# Side-chain replacements in a nanobody designed against glutamate decarboxylase

The target is glutamate decarboxylase from a Bacillota bacterium, possibly a single domain of it.

Target sequence: MWKVIYIAPSIHVAKRLKELLTAEGLLVTERALGGGETVSHGPIELLVPKSEAAEAHEILNRMLCSQAMGVRPRG

Starting nanobody, numbered sequentially along the chain: QVQLQESGGGLVQPGGSLRLSCAASGRDISDDYSSWFRQAPGKEREFVAVANWGLGIIFYADSVQGRFTVSRDDAKNTVYLQMNSLKPEDTAVYYCAILDIRDDSDDHYYWGQGTQVTVSA

Computed backbone of the complex, before any changes:
Amino acid sequence: MWKVIYIAPSIHVAKRLKELLTAEGLLVTERALGGGETVSHGPIELLVPKSEAAEAHEILNRMLCSQAMGVRPRG
Amino acid sequence: QVQLQESGGGLVQPGGSLRLSCAASGRDISDDYSSWFRQAPGKEREFVAVANWGLGIIFYADSVQGRFTVSRDDAKNTVYLQMNSLKPEDTAVYYCAILDIRDDSDDHYYWGQGTQVTVSA
């Protein structure tokens, strides 16, 4: 069971966050906003197994004290 | 299970404003991700805006930043897109999409039928 835990503004931010979350031991996958459409340069969903969602949210909240969450999308 | 109906589109002059509505039925969408997309003739569908109020996620495509605003009315189970300072390049069919995060399965997007916005002198 996969849960969306964050929507990143761009693929660049998504990859960075995925790397950080994976380093924390989470299993992370990406999906284009709108369900699998990769041709747009729009936002990217980050998903984890449902059992990891609470931990993922905690890690993301800690990361909010850094500027990683403020990276603007690239068109 | 969830049905979405967009409304509020129409013909407007450059510099004008419109407010689009996305009325949801079937269940309460207050905890879901709400998004707007648009598609102009001959172009790919493009992201416009996304919001989840509980998670504090709200951001816009660069092309509409500062001109468009998302909001919601929980009592009406409706999401809005306020479009100000409209330009001819904003002409498109606008779609509301809801990502249902409450189900135990993956991949739960719901799409509306679209509403036409035309910005022309």

All structures and binding effects described here are computed, not measured.

## 1. Positions 35, 103 and 106

Changing serine 35, aspartate 103 and aspartate 106 each to glutamate gives a mutant superior to the starting design by the score. In CDR1, Glu35 packs against target Leu33, where serine had no stable contact, although it approaches the like charge of target Glu45. In CDR3, the backbone of Glu103 hydrogen-bonds to target Lys50, and Glu106 rests on target Met1, which the shorter aspartate only grazed. Binder Asp107 gains a salt bridge with target Lys3, while binder Phe59 leaves target Pro43. Longer side chains may help, but their contributions cannot be separated. All three are carried forward.

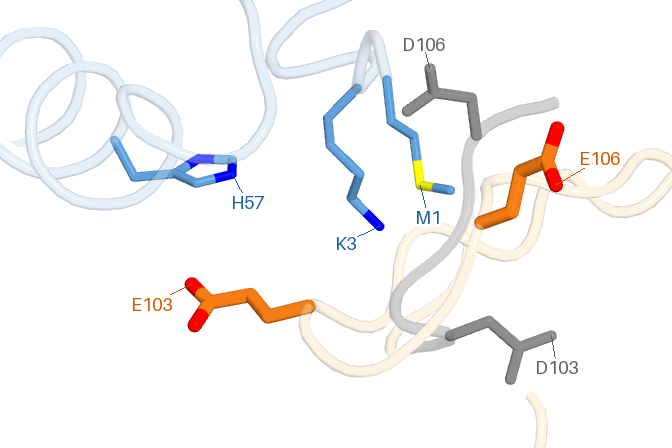
Aspartates 103 and 106 to glutamate, with old side chains gray, new ones orange, and target Met1, Lys3 and His57 blue. In every panel, a dashed line is a polar contact in that particular model; the text goes by what most predictions agree on, which may be fewer bonds.

## 2. Positions 33, 107 and 109

The next mutant combines tyrosine 33 to asparagine, aspartate 107 to tyrosine and tyrosine 109 to phenylalanine. By the score it is far inferior to the best design so far, and no reliable binding mode is predicted. Binder Tyr33 had packed on target Ile7, Asp107 had paired with target Lys3, and Tyr109 had hydrogen-bonded to target Glu45 and the Gly34 backbone. Removing a ring, a charge and a hydroxyl together leaves the cause unresolved.

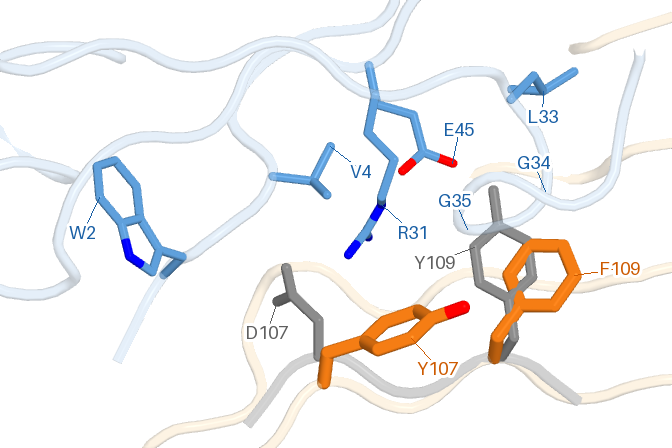
Tyrosine 109 to phenylalanine and aspartate 107 to tyrosine, with target Val4, Arg31, Gly34 and Glu45.

## 3. Positions 105, 106 and 109

With serine 105 to glycine, glutamate 106 to lysine and tyrosine 109 to serine, the mutant is far inferior by the score. The complex cannot be modelled with confidence. Serine is probably too short to replace the binder's Tyr109 ring over target Gly34 and Gly35. Glycine may also loosen CDR3 where its backbone binds target Lys3, and the charge beside target Met1 is reversed.

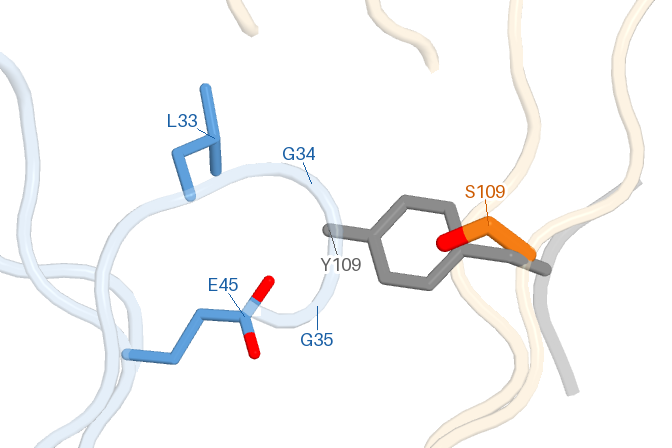
Tyrosine 109 to serine, with target Leu33, Gly34, Gly35 and Glu45.

## 4. Positions 59, 105 and 109

Phenylalanine 59 to tyrosine, serine 105 to glutamine and tyrosine 109 to proline together prove far inferior by the score. The binder's placement becomes uncertain. Proline constrains the backbone and cannot supply the hydrogen bonds of binder Tyr109, making it a plausible cause. The hydroxyl added in CDR2, where Phe59 met target Pro9, cannot be judged separately.

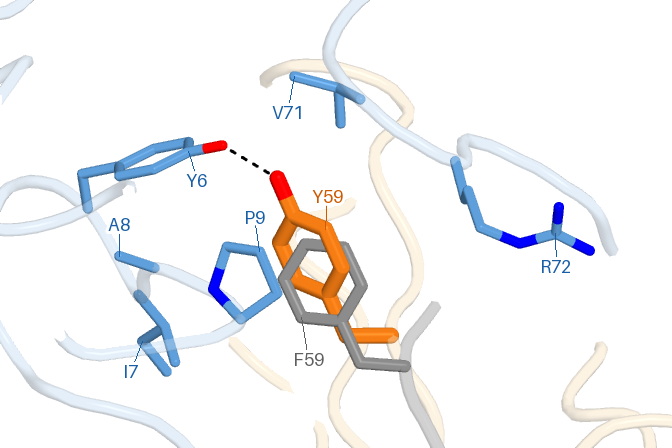
Phenylalanine 59 to tyrosine, with target Tyr6, Ile7, Ala8 and Pro9.

## 5. Positions 33, 35 and 105

This mutant carries tyrosine 33 to leucine, glutamate 35 to arginine and serine 105 to phenylalanine, and is far inferior by the score. Arginine could in principle turn the repulsion from target Glu45 into attraction, but no dependable complex emerges. Its bulk beside target Leu33, the lost ring at target Ile7 or the new ring near target Lys3 might each be responsible.

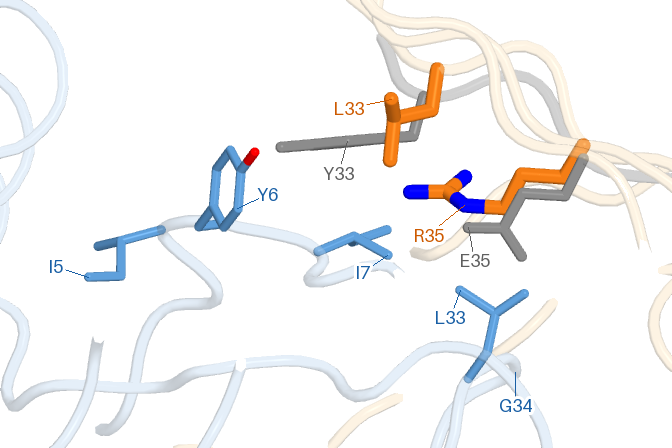
Glutamate 35 to arginine and tyrosine 33 to leucine, with target Ile7, Leu33 and Gly34.

## 6. Positions 33, 105 and 109

Replacing tyrosine 33 with phenylalanine, serine 105 with aspartate and tyrosine 109 with lysine yields a design far inferior by the score. No credible arrangement is found. Both new charges look complementary to the target, aspartate to Lys3 and lysine to Glu45. However, flexible lysine lacks the flat face that binder Tyr109 lays on the target's glycines, which may matter more.

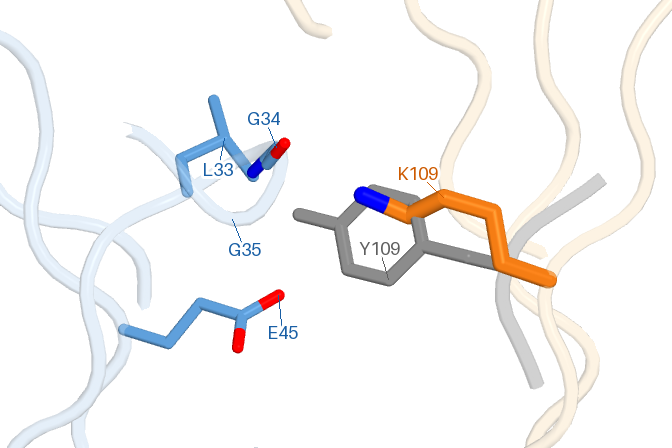
Tyrosine 109 to lysine, with target Leu33, Gly34, Gly35 and Glu45.

## 7. Position 59

Phenylalanine 59 to serine, made alone, leaves the mutant far inferior by the score. The prediction no longer settles on a binding mode. Binder Phe59 had packed against the nonpolar ring of target Pro9, and a small polar side chain presumably cannot cover that surface. Here the loss belongs to a single replacement.

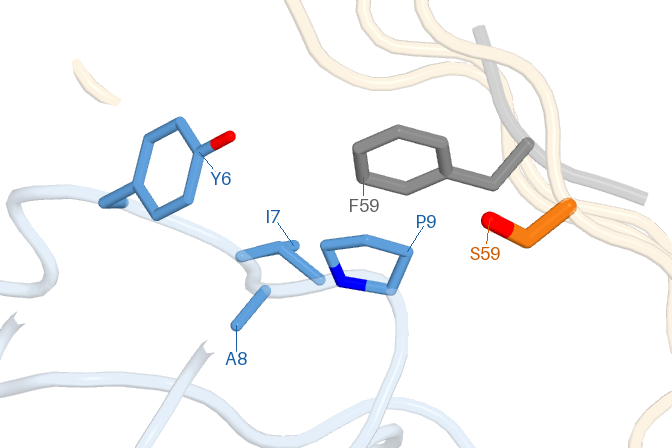
Phenylalanine 59 to serine, with target Tyr6, Ile7, Ala8 and Pro9.

## 8. Position 107

The mutant with aspartate 107 to glutamate is inferior by the score. Glu107 keeps the hydrogen bond to the target's Val4 backbone, but stops packing on that residue and shifts its salt bridge from target Lys3 to Arg31. Binder Ile101 also loses its backbone bond to target Lys3. New contacts elsewhere, including a bond from binder Tyr33 to the target's Ile7 backbone, do not compensate. Since the charge is unchanged, side-chain length appears to matter.

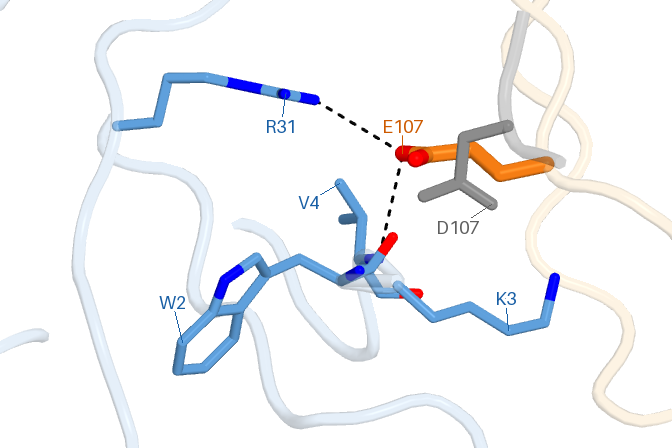
Aspartate 107 to glutamate, with target Trp2, Lys3, Val4 and Arg31.

## 9. Position 101

Isoleucine 101 to glutamine is likewise inferior by the score. The binder's backbone bond to target Lys3 gives way to a side-chain bond to the target's Val4 backbone, and binder Asp107 stops packing on Val4. Meanwhile, binder Tyr33, Val50 and Leu55 gain contacts around target Tyr6 and Ile7. This mixture does not clearly explain the decline.

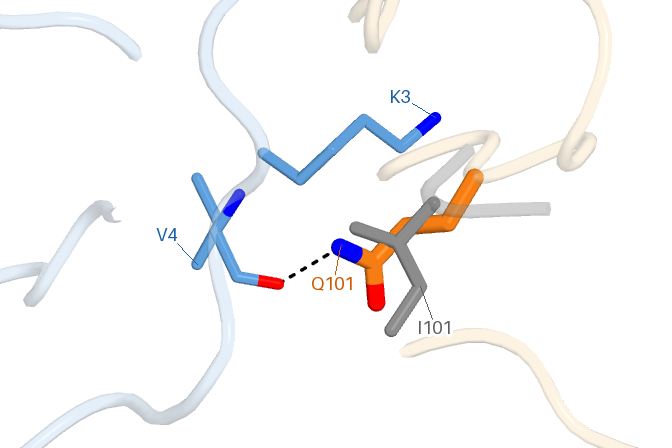
Isoleucine 101 to glutamine, with target Lys3 and Val4.

## 10. Positions 99, 101 and 107

Leucine 99 to valine, isoleucine 101 to glutamate and aspartate 107 to isoleucine produce a mutant that is far inferior by the score. It has no trustworthy modelled interface. All three binder positions had engaged target Lys3 or Val4. Valine shortens the nonpolar reach toward Val4, and isoleucine can form neither the salt bridge nor the side-chain hydrogen bond of Asp107, so several losses may add up.

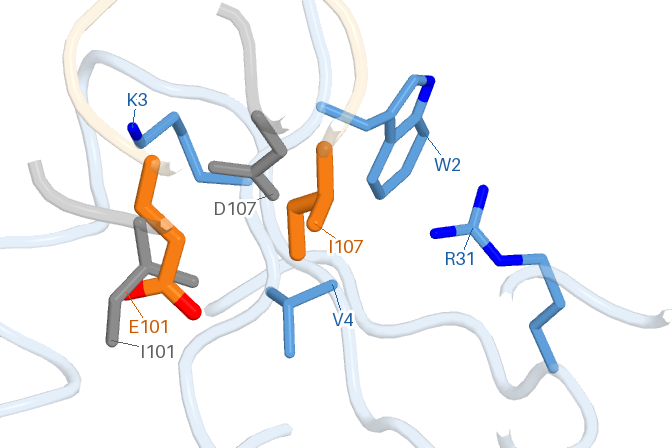
Aspartate 107 to isoleucine and isoleucine 101 to glutamate, with target Trp2, Lys3, Val4 and Arg31.

## 11. Positions 55, 104 and 107

When leucine 55 to valine joins aspartate 104 to glutamate and aspartate 107 to tyrosine, the result is far inferior by the score. The binder cannot be placed reliably. Binder Leu55 had no persistent contact and Asp104 only brushed target Lys50. Suspicion therefore falls on exchanging Asp107 for a bulky neutral ring beside target Lys3, although that replacement is not isolated.

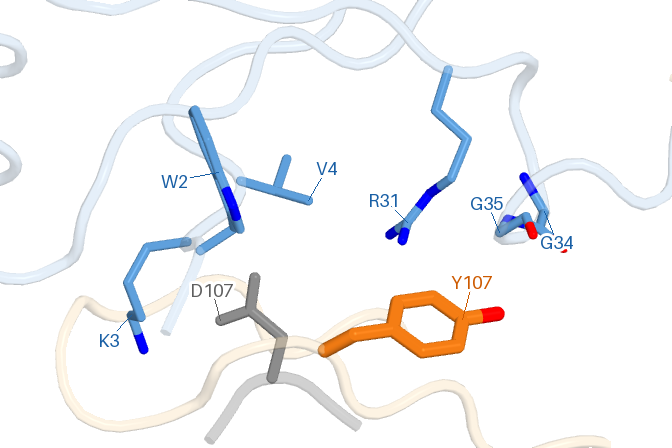
Aspartate 107 to tyrosine, with target Trp2, Lys3, Val4 and Arg31.

## 12. Positions 33, 103 and 105

A mutant bearing tyrosine 33 to phenylalanine, glutamate 103 to alanine and serine 105 to alanine is far inferior by the score. No convincing complex is predicted, and the earlier contacts hardly explain why. Phenylalanine retains a ring for target Ile7, and alanines could still make the backbone bonds to target Lys50 and Lys3. An effect on loop shape is possible.

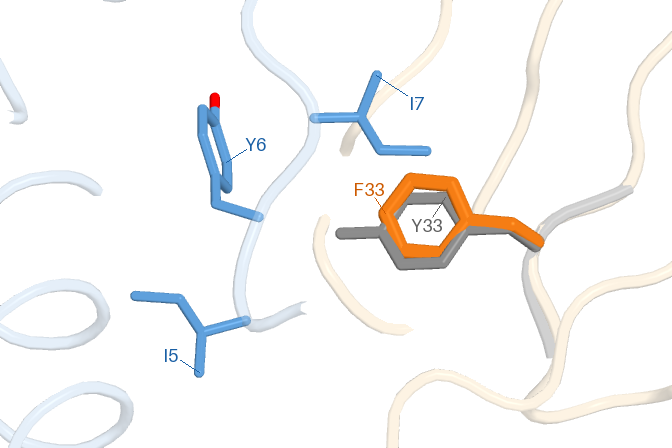
Tyrosine 33 to phenylalanine, with target Ile5, Tyr6 and Ile7.

## 13. Positions 59, 101 and 105

Phenylalanine 59 to methionine, isoleucine 101 to asparagine and serine 105 to glutamine make the mutant superior by the score. Met59 keeps target Pro9 and also reaches Ile7 and Pro43, perhaps because a flexible nonpolar chain adapts better than a ring. Asn101 hydrogen-bonds to the target's Val4 backbone, and Gln105 preserves the backbone bond to target Lys3. Binder Phe47 gains target Gly42, while binder Ile57 and Asp107 lose packing on target Tyr6 and Val4, respectively.

Glutamine 101 made the same kind of bond to Val4 without benefit, so that bond alone is unlikely to explain the gain. The three replacements are kept as a group in the best design so far.

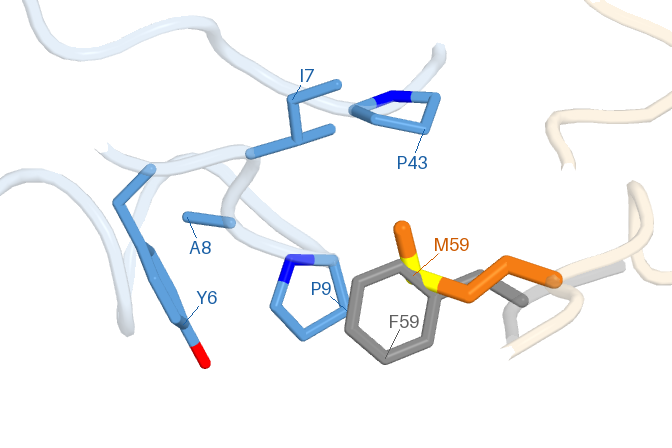
Phenylalanine 59 to methionine, with target Ile7, Pro9 and Pro43.

## 14. Position 33

On its own, tyrosine 33 to leucine is inferior by the score to the best design so far. Leucine still packs on target Ile7, so the contact partner does not account for the difference. The broader tyrosine side chain may cover this patch more fully.

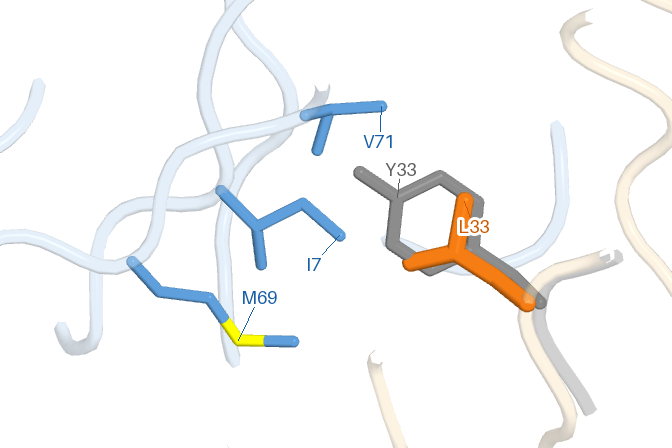
Tyrosine 33 to leucine, with target Ile7, Met69 and Val71.

## 15. Positions 33, 99 and 106

Combining tyrosine 33 to serine, leucine 99 to threonine and glutamate 106 to arginine gives a far inferior mutant by the score. The binder shifts on the target. Ser33 trades packing on target Ile7 for a hydrogen bond to Glu45, Thr99 leaves target Val4 and merely skims Arg31, and Arg106 loses target Met1. Binder residues 101, 102 and 105 all lose their hydrogen bonds to target Lys3 or Val4. New contacts from binder Glu35 and Leu55 apparently cannot make up for this loosening of CDR3.

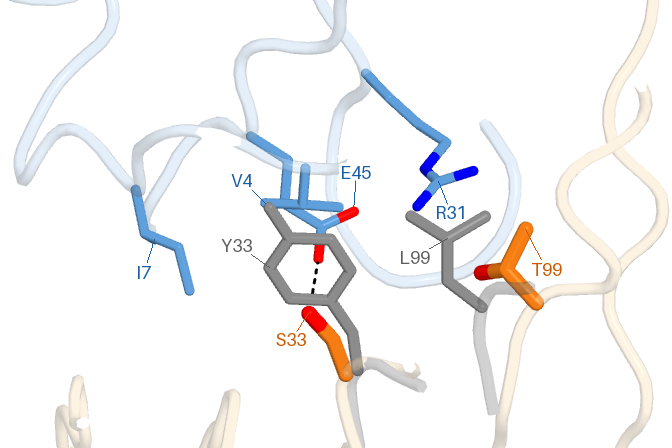
Tyrosine 33 to serine and leucine 99 to threonine, with target Val4, Ile7, Arg31 and Glu45.

## 16. Position 34

Serine 34 to alanine is superior by the score. Neither residue makes a lasting contact with the target, so the interface offers no direct explanation. Alanine may suit the binder's own packing near CDR1. The replacement is carried forward.

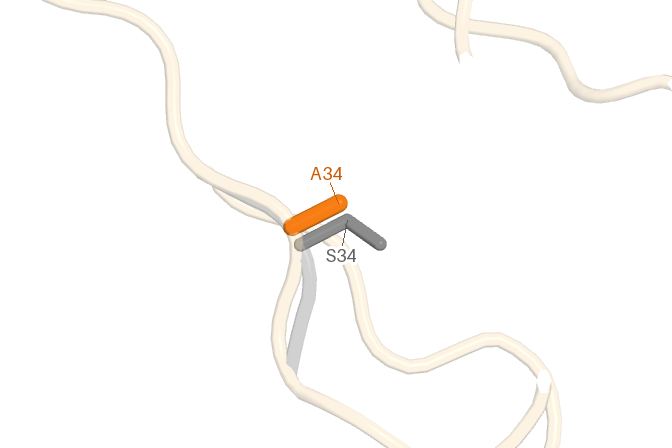
Serine 34 to alanine, with no target residue near enough to be drawn.

## 17. Positions 35, 105 and 109

Glutamate 35 to tryptophan, glutamine 105 to phenylalanine and tyrosine 109 to glutamine leave the design far inferior by the score. Its binding mode is unresolved. Tryptophan may crowd target Leu33, and phenylalanine may disturb the loop at target Lys3. Glutamine can form hydrogen bonds but lacks the ring that covered target Gly34 and Gly35.

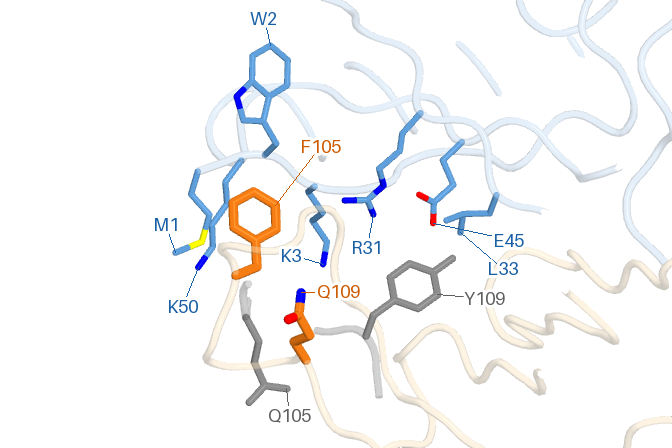
Tyrosine 109 to glutamine and glutamine 105 to phenylalanine, with target Lys3, Arg31, Leu33 and Glu45.

## What the predictions favor

The best design overall is mutant 16, which carries Ala34, Glu35, Met59, Asn101, Glu103, Gln105 and Glu106. It is far superior to the start by the score, and its predicted interface is moderately confident.

Final sequence: QVQLQESGGGLVQPGGSLRLSCAASGRDISDDYAEWFRQAPGKEREFVAVANWGLGIIMYADSVQGRFTVSRDDAKNTVYLQMNSLKPEDTAVYYCAILDNREDQEDHYYWGQGTQVTVSA

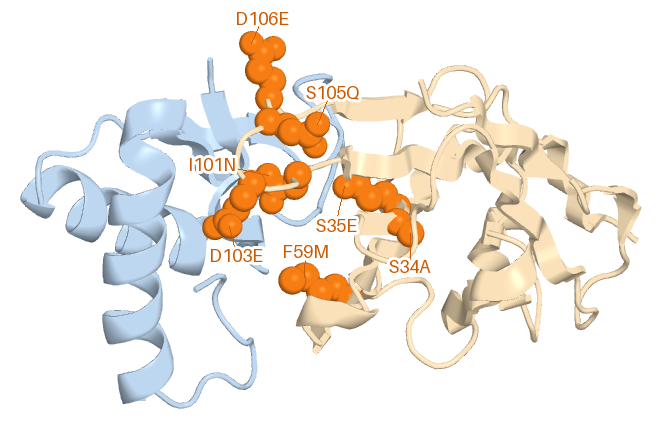
The final complex, with the target pale blue, the binder pale orange and side chains that differ from the start as orange spheres.

At the target's Lys3–Val4 strand, the predictions favor a CDR3 that offers backbone hydrogen bonds from residues 101, 102 and 105, nonpolar packing from Leu99 and a short acidic side chain at 107. Over target Gly34, Gly35 and Glu45, they favor Tyr109, which supplies both a ring and a hydroxyl. Every mutant lacking it is far inferior, though each carries other replacements too.

Target Ile7 is best served by tyrosine at binder position 33, and target Pro9 by a sizeable nonpolar residue at 59, methionine in the best design. Framework Phe37 and Phe47, never varied, cover target Leu33 together with Glu35 and Val50. Alanine is preferred to serine at binder position 34, outside the interface.

The predictions argue most directly against serine at 59, leucine at 33, glutamine at 101 and glutamate at 107. They also discourage giving up established packing for a seemingly complementary charge or an extra hydrogen bond.